# Side-chain substitutions in a helical minibinder against a phosphotransferase EIIA protein

A binder that covers a mixed protein surface must bury nonpolar side chains without stranding the charged and polar groups beside them. The site considered here poses that problem, with aromatic and aliphatic residues lying close to arginine, histidine and glutamate. It belongs to a phosphoenolpyruvate-dependent sugar phosphotransferase system EIIA 2 protein from Negativicutes, possibly one domain of the full protein. All structures and binding changes described here are computational predictions, not observations.

Target sequence: MELTKLLDREHIFLDTRVQSDKDAIHRLGEVLKQSGYINDKYIDAVLSREDEFPTGLQLSQQGIAIPHATPEGNVAENGIAVCRLTEPVYFHSMEDADDTVPVSMIFMLALKDANEHIDMLQKLFTMFQQEEQVEKLLTASTADDFQHAFLSALQ

Starting binder, 91 residues: QKKEEKEELKEKIKKIRKLMIFLQFFFLFLQEYFIFLKRDVKKDGGGGGDENQEILEFLYEIAQIVRKVFRRVMKELRKELKKLEKKLEDQ

Predicted structure:
């Protein structure tokens, strides 16, 4: 697996702003689409899935979201797009859709196979249990530094 | 001694936070499984055999019960976490 294609540095947006959870999904999805990783149907599927099964997660002091959907032939290449926000946006909570989580990092997953989504979620779980690893992502100064920290933690 | 008690409180808070992360991801895995089952029903047009439909409806009811229990447990853990964080702040 070419790990730098999994999380391309051009798909990492540090210290940025989005207007809402849906705006974040649209922007990250458009980046993946423009790079040829996904089509519009995948973006629609992620928006629909997020409405029904939200992915807002509260880590220690930081909220994250991991919007994703079943690929259904709409993902041509395995890819992740990430934004780290200067101001949080609210995603609905996975534990109670009536609640929200202030999210500061959003990892949009686009994987060709449902098994790869499960594998990726397991790797993210391991990474997010380690507060030191999360701190590296929160404090990375460049997309290259973020990419390195993230891909190293996956191995 | 007071320094030791503060460190023990920090460790307890850390363990509860790790447990909450574990439970959130565990529930995510259960949701992925439920979504897979629900999609099978949709592909068959809701009629992949009467026996399969009845099993899926039963599993949906079980999944709703599990969701309610998970939500209750997370709510209680959040309450405990807030109490401990306040106690740490007051020290």
């Amino acid at each position: 697996m070419e790990l730098t294609k999994l999380l391309d540095r051009e798909h990492i947006f540090l210290d940025t702003r989005v207007q809402s959870d849906k705006d974040a999904i649209h922007r990250l999805g458009e980046v993946l689409k423009q790079s040829g990783y996904i089509n519009d149907k995948y973006i629609d599927a992620v928006l629909s899935r997020e409405d029904e099964f939200p992915t807002g997660l509260q880590l220690s002091q930081q909220g994250i979201a991991i919007p994703h959907a079943t690929p259904e032939g709409n993902v041509a290449e395995n890819g992740i797009a990430v934004c780290r926000l200067t101001e949080p946006v609210y995603f609905h909570s996975m534990e109670d859709a009536d609640d929200t989580v202030p999210v500061s990092m959003i990892f949009m997953l686009a994987l060709k196979d449902a098994n790869e989504h499960i594998d990726m979620l397991q790797k993210l779980f391991t990474m997010f249990q380690q507060e030191e690893q999360v701190e590296k992502l929160l404090t990375a100064s460049t997309a290259d530094d973020f990419q390195h920290a993230f891909l190293s933690a996956l191995q | 001694q007071k320094k030791e008690e503060k460190e023990e409180l920090k460790e307890k808070i850390k363990k509860i936070r790790k447990l909450m992360i574990f439970l959130q991801f565990f529930f995510l895995f259960l949701q992925e499984y439920f979504i897979f089952l629900k999609r099978d029903v949709k592909k068959d047009g809701g009629g992949g055999g009467d026996e399969n439909q009845e099993i899926l409806e039963f599993l949906y009811e079980i999944a709703q019960i599990v969701r309610k229990v998970f939500r209750r447990v997370m709510k209680e853990l959040r309450k405990e976490l807030k109490k401990l964080e306040k106690k740490l702040e007051d020290q």

The binder's first helix supplies most of the starting interface, and its second reaches a target loop around E95. Each variant is built from, and compared with, the best design so far, called the working design. A "position" always belongs to the binder.

## F to K at position 34 and F to Y at position 70

Initially, the binder's F34 rests on the target's F53, and its F70 on the target's E95. The binder bearing lysine and tyrosine instead is predicted to engage the target far less tightly than the working design does. No reliable bound arrangement emerges, so there are no new contacts to explain the loss.

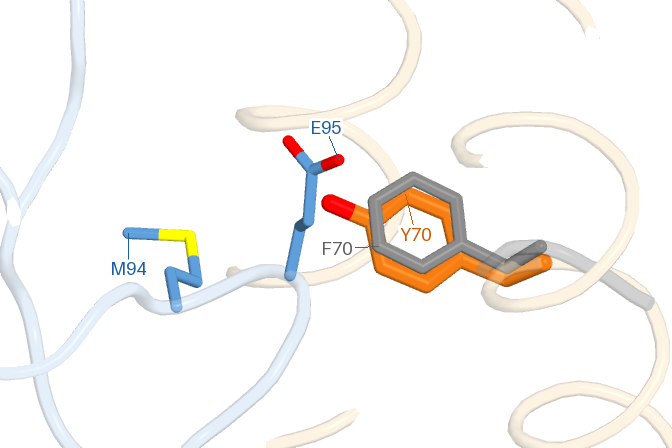
F to Y at position 70 near the target's M94 and E95, with the old side chain gray, the new one orange and target residues blue. Here and below, any dashes link polar atoms that lie close in one sampled model; a bond that most other predictions lack is treated as absent in the text.

## R to L at position 17 and Q to R at position 24

The binder's R17 touches the target's S60, while Q24 lies against the target's L57 and hydrogen-bonds to the backbone of Q58. With leucine and arginine in their places, predicted binding is sharply down. The complex is too uncertain to interpret, although a charge beside L57 could be costly.

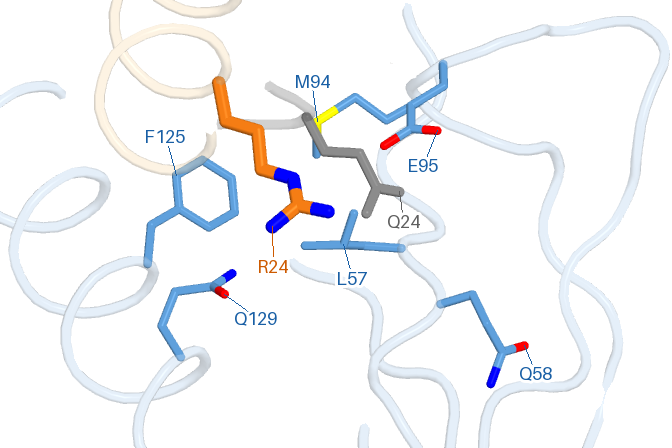
Q to R at position 24, with the target's L57, Q58, M94, E95, F125 and Q129.

## K to Q at position 18 and R to K at position 71

The binder's K18 contacts the target's Q129, partly through a backbone hydrogen bond. Its R71 touches the target's E95 and D96 and bonds to the E95 backbone. The glutamine and lysine variant seems, by prediction, to bind more strongly than the working design.

Q18 preserves the Q129 contacts, K71 forms a salt bridge with D96, and the binder's R67 gains a hydrogen bond to the target's M94 backbone. Better pairing with this acidic loop may explain the gain, though neither substitution is isolated. Both are carried forward.

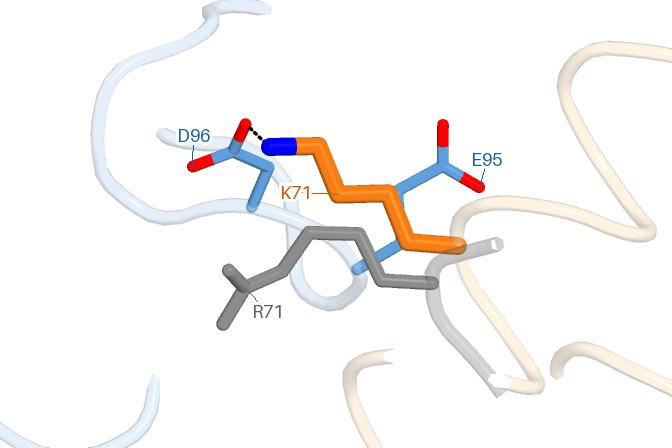
R to K at position 71, with the target's E95 and D96.

## I to Q at position 21 and L to V at position 28

The binder's I21 sits against the target's L59, F125 and Q129, and L28 against its M94 and L121. Under the change to glutamine and valine, computed affinity falls steeply. Q21 retains only Q129, V28 exchanges L121 for F125, and the binder's Q18 and F22 lose their partners. A polar amide is plausibly a poor cover for the nonpolar L59 and F125.

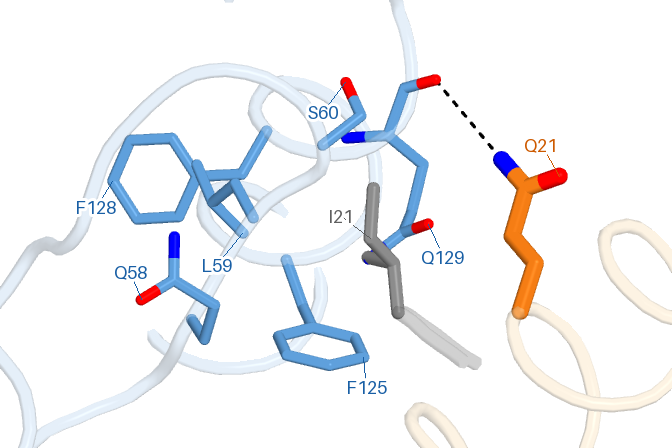
I to Q at position 21, with the target's L59, F125, Q129 and nearby residues.

## L to Q at position 28, R to Y at position 39 and D to P at position 50

Here the binder's L28 contacts the target's M94 and L121, R39 touches T70 and pairs with E72, and D50 has no stable partner. Introduced together, the substitutions are a major predicted setback for binding. No dependable complex is obtained. Proline could disturb the second helix, but its effect cannot be separated from the others.

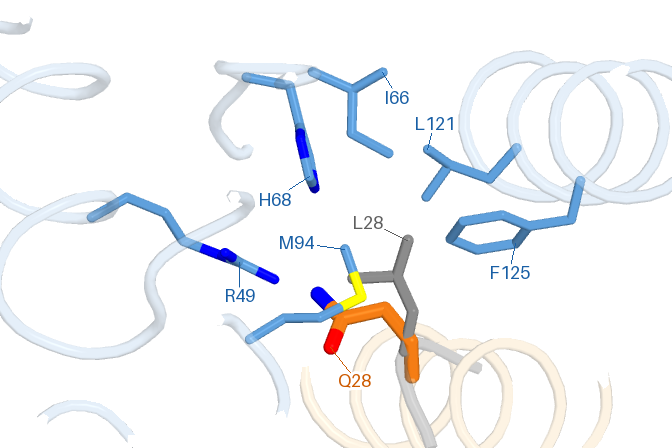
L to Q at position 28, with the target's R49, I66, H68, M94, L121 and F125.

## Q to M at position 24, R to Y at position 39 and I to A at position 65

The binder's Q24 contacts the target's L57, M94 and Q58 backbone, R39 meets T70 and E72, and I65 makes no lasting target contact. If the binder takes on these substitutions, its engagement is expected to be severely impaired.

M24 touches L57 and E95, and Y39 rests on E72 without a salt bridge. The binder's I21, F22 and F25 lose the target's L59, F125 and L57, respectively. Alanine at position 65 might weaken the binder's own core, loosening this packing indirectly.

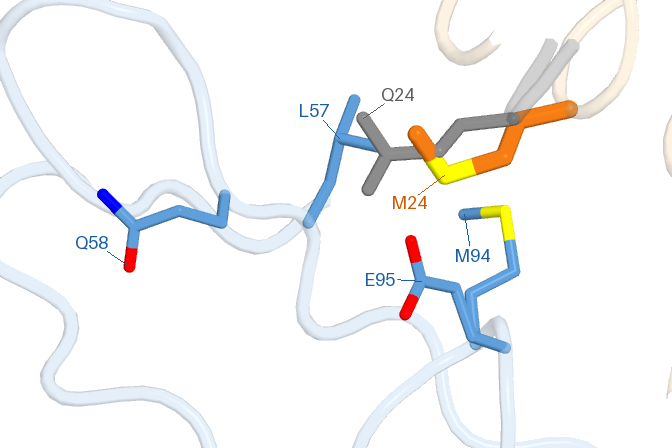
Q to M at position 24, with the target's L57, Q58, M94 and E95.

## K to S at position 14 and Q to L at position 24

The binder's K14 has no persistent partner, while Q24 meets the target's L57, M94 and Q58 backbone. The binder bearing serine and leucine is modelled to engage far less tightly than the working design.

S14 remains unengaged. L24 reaches L57, M94, E95 and F125 but cannot bond to Q58, and the binder's I21, F22 and F25 again lose L59, F125 and L57. The added packing may come at the neighbours' expense.

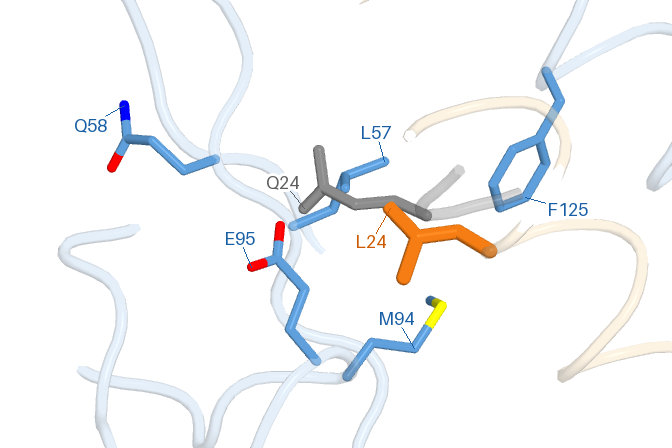
Q to L at position 24, with the target's L57, Q58, M94, E95 and F125.

## Q to L at position 18, L to R at position 28 and F to V at position 34

The binder's Q18, L28 and F34 meet the target's Q129, its M94 and L121, and its F53, respectively. The computed verdict on replacing them is that binding is far down, with no trustworthy bound structure. Arginine at position 28 would lie near the target's R49, making repulsion one possible cause.

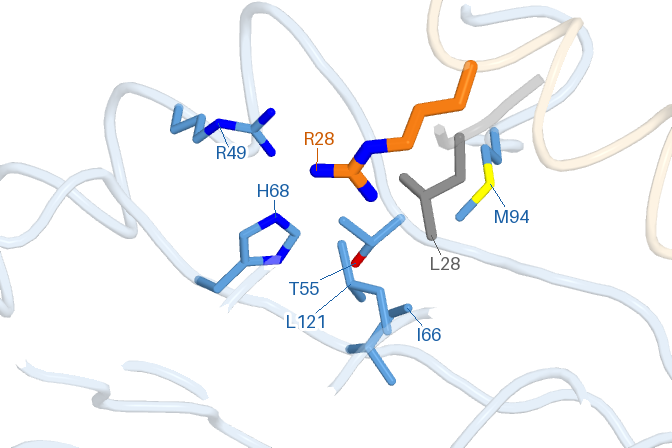
L to R at position 28, with the target's R49, T55, I66, H68, M94 and L121.

## F to I at position 29 and E to D at position 32

The binder's F29 covers the target's I118, L121 and Q122. Its E32 pairs with R49, hydrogen-bonds to H68 and touches L121. The isoleucine and aspartate variant appears to bind more strongly than the working design, according to the prediction.

I29 keeps only L121, while D32 leaves L121 but preserves the R49 and H68 bonds. Smaller side chains may let the helix settle more comfortably while retaining its polar anchor. Both substitutions enter the working design.

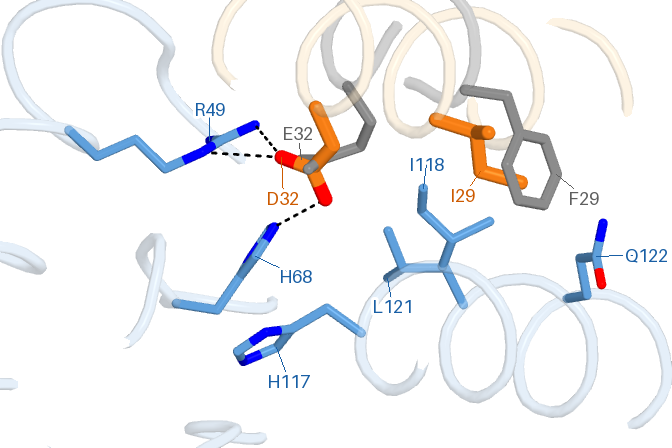
E to D at position 32 and F to I at position 29, with the target's R49, H68, H117, I118, L121 and Q122.

## L to E at position 28 and K to E at position 43

The binder's L28 now touches the target's H68, M94 and L121, and K43 has no regular contact. Under the two glutamates, predicted affinity drops greatly.

E43 stays unengaged, while E28 keeps M94 and forms a salt bridge with R49. The binder's D32 loses its packing on H68, F34 leaves F53, and Q24 releases Q58. Burying a second carboxylate near D32 may cost more than the bridge repays.

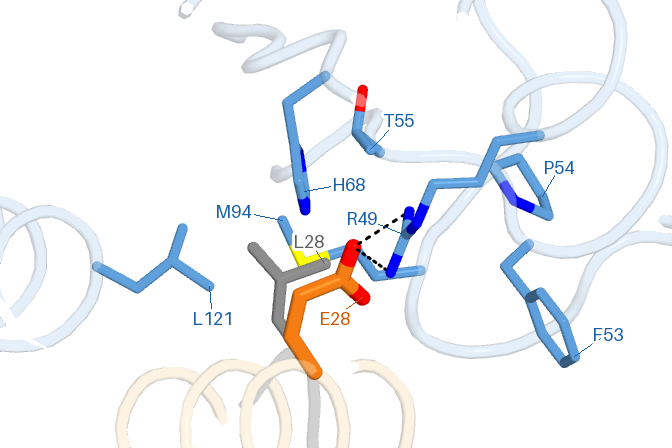
L to E at position 28, with the target's R49, H68, M94, L121 and nearby residues.

## F to Y at position 27 and D to N at position 32

The binder's F27 lies on the target's M94, and D32 bonds to R49 and H68. Tyrosine and asparagine together are a neutral change for predicted binding, and are not retained. Y27 still touches M94, while N32 hydrogen-bonds to R49 and H68 and contacts I118. Hydrogen bonding may therefore matter more than charge at position 32.

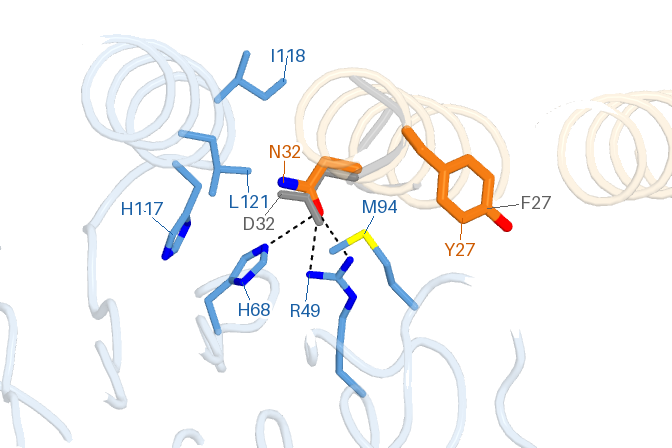
D to N at position 32 and F to Y at position 27, with the target's R49, H68, M94, H117, I118 and L121.

## I to D at position 21, Q to W at position 24 and Q to M at position 31

The binder's I21 contacts the target's L59, F125 and Q129; Q24 meets L57, M94 and the Q58 backbone; and Q31 touches F53. If the binder adopts these substitutions, its engagement is expected to be impaired.

W24 spreads across L57, M94, E95 and F125, hydrogen-bonding to E95, and M31 keeps F53. D21 retains only Q129, and the binder's Q18 and F22 disengage. As with glutamine at position 21, lost nonpolar packing is a likely contributor.

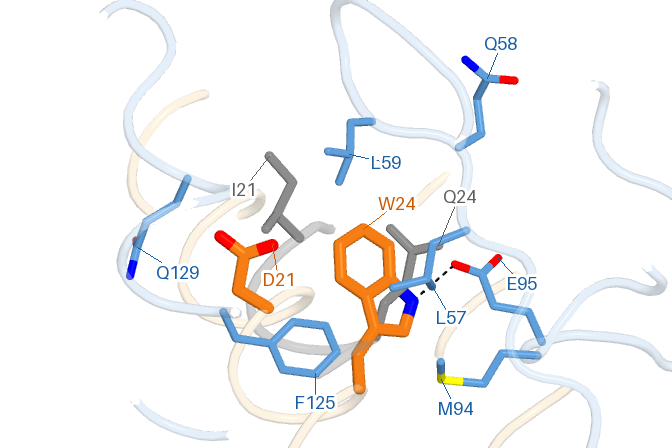
Q to W at position 24 and I to D at position 21, with the target's L57, L59, M94, E95, F125 and nearby residues.

## Q to M at position 24, L to Q at position 28 and R to Y at position 39

The binder's Q24 meets the target's L57, M94 and Q58 backbone; L28 touches H68, M94 and L121; and R39 contacts T70 and pairs with E72. The binder bearing methionine, glutamine and tyrosine is predicted to engage more tightly than the working design.

M24 lies across L57, M94 and E95, and Y39 rests on E72. Q28 keeps M94 while hydrogen-bonding to R49 and the P54 backbone, plausibly satisfying polar groups without adding charge. The binder's I21 shifts from L59 to L57, and Q18 largely releases Q129.

All three substitutions are carried forward. Each appeared earlier in an unfavorable variant, so either the accompanying proline or alanine caused those losses, or the present combination and background matter.

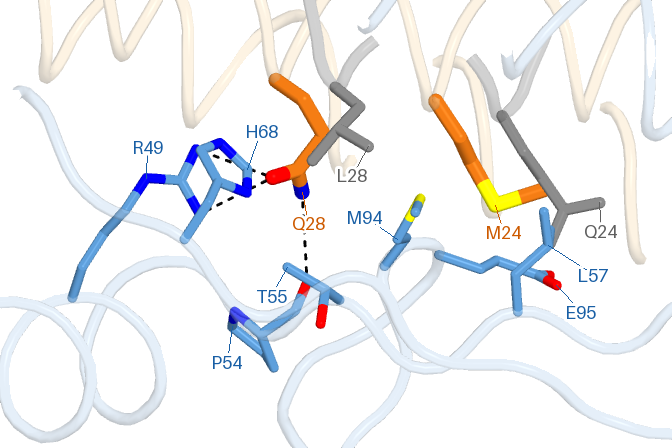
L to Q at position 28 and Q to M at position 24, with the target's R49, P54, T55, L57, H68, M94 and E95.

## F to G at position 22 and Q to P at position 28

The binder's F22 touches the target's F125, while Q28 bonds to R49 and P54 and contacts M94. For glycine and proline, the prediction is that binding is steeply down.

G22 has no steady partner, P28 touches M94 and F125 without the hydrogen bonds, and the binder shifts, pulling I21 off the target. Both new residues tend to destabilize helices, which may compound the lost contacts.

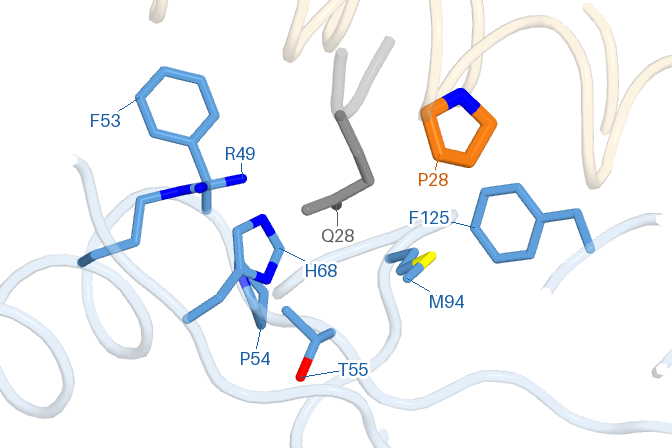
Q to P at position 28, with the target's R49, P54, M94, F125 and nearby residues.

## Q to I at position 18, I to D at position 21 and Q to E at position 28

The binder's Q18 only grazes the target's Q129; I21 covers L57, F125 and Q129; and Q28 meets R49, P54 and M94. This variant seems, in the model, to bind far less strongly than the working design.

I18 remains marginal, and D21 touches L59 and bonds to Q129 but abandons L57 and F125. E28 pairs with R49 and bonds to H68, losing P54. Unlike glutamine, glutamate cannot donate a hydrogen bond to a backbone carbonyl, and both new charges may be costly to bury.

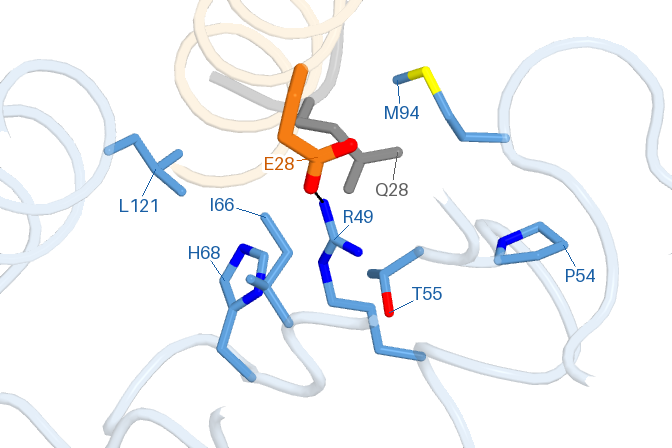
Q to E at position 28, with the target's R49, P54, T55, I66, H68, M94 and L121.

## F to N at position 27 and F to H at position 70

The binder's F27 now rests on the target's F53, while F70 only brushes M94 and E95. Under the change to asparagine and histidine, computed affinity holds steady. N27 makes no stable contact, whereas H70 hydrogen-bonds to the M94 and E95 backbone. The effects may cancel, or both may be small. The working design is unchanged.

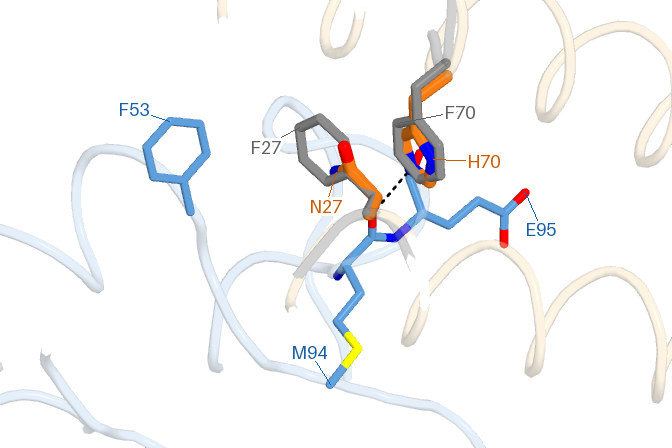
F to H at position 70 and F to N at position 27, with the target's F53, M94 and E95.

## I to M at position 21 and Q to F at position 28

The binder's I21 contacts the target's L57, F125 and Q129, and Q28 meets R49, P54 and M94. Introduced into this binder, methionine and phenylalanine are a large predicted setback.

M21 exchanges L57 for F128. F28 packs broadly, from T55 and I66 to L121 and F125, but loses the hydrogen bonds. The binder's F25 leaves L57 and I66, and F22 leaves F125, suggesting that the new ring displaces its neighbours.

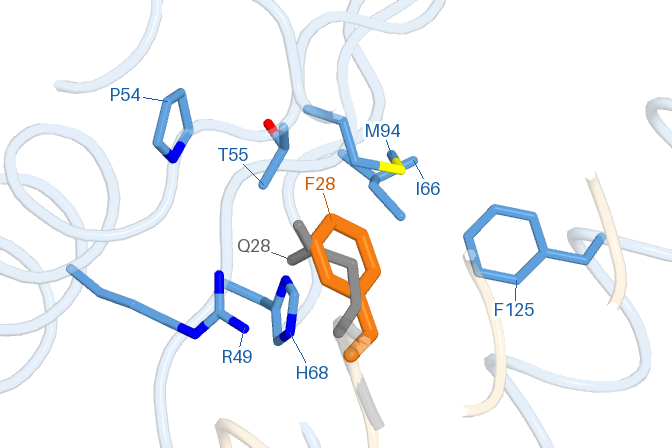
Q to F at position 28, with the target's R49, P54, T55, I66, H68, M94 and F125.

## The resulting design and the target's preferences

The best design overall carries Q18, M24, Q28, I29, D32, Y39 and K71. Its modelled interface is confident, and its predicted binding is far better than that of the starting binder.

Final sequence: QKKEEKEELKEKIKKIRQLMIFLMFFFQILQDYFIFLKYDVKKDGGGGGDENQEILEFLYEIAQIVRKVFKRVMKELRKELKKLEKKLEDQ

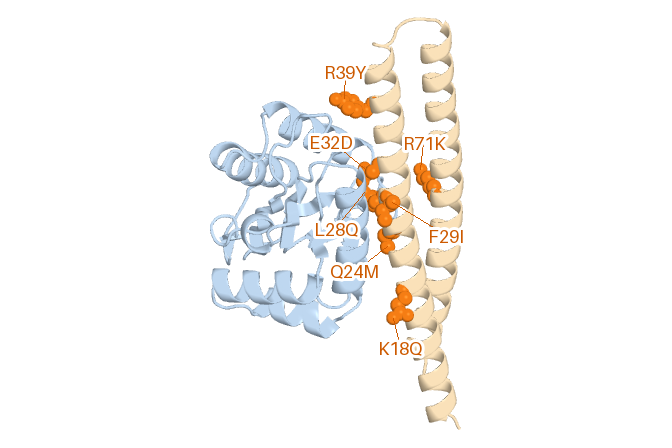
The final complex, with the target pale blue, the binder pale orange and side chains that differ from the start as orange spheres.

The predictions favor a nonpolar face built from the binder's I21, F22, M24 and F25, covering the target's L57, I66, M94, L124, F125 and F128, with a compact I29 against I118 and L121. Beside it they favor a neutral hydrogen-bonding glutamine at position 28, facing the target's R49 and P54, and a short aspartate or asparagine at position 32, facing R49 and H68. At the margins, the binder's Q31 and I35 cover the target's F53, Y39 rests on E72, and the basic R67 and R78 pair with E52 and E95. Position 27 appears tolerant.

The predictions disfavor variants that replace I21, particularly with polar residues, put charge or aromatic bulk at position 28, or introduce glycine or proline into the helices. Because substitutions were always made in combination, these preferences remain inferences. Their common theme is that extra contacts from one side chain seem to be worth little when they unseat its neighbours.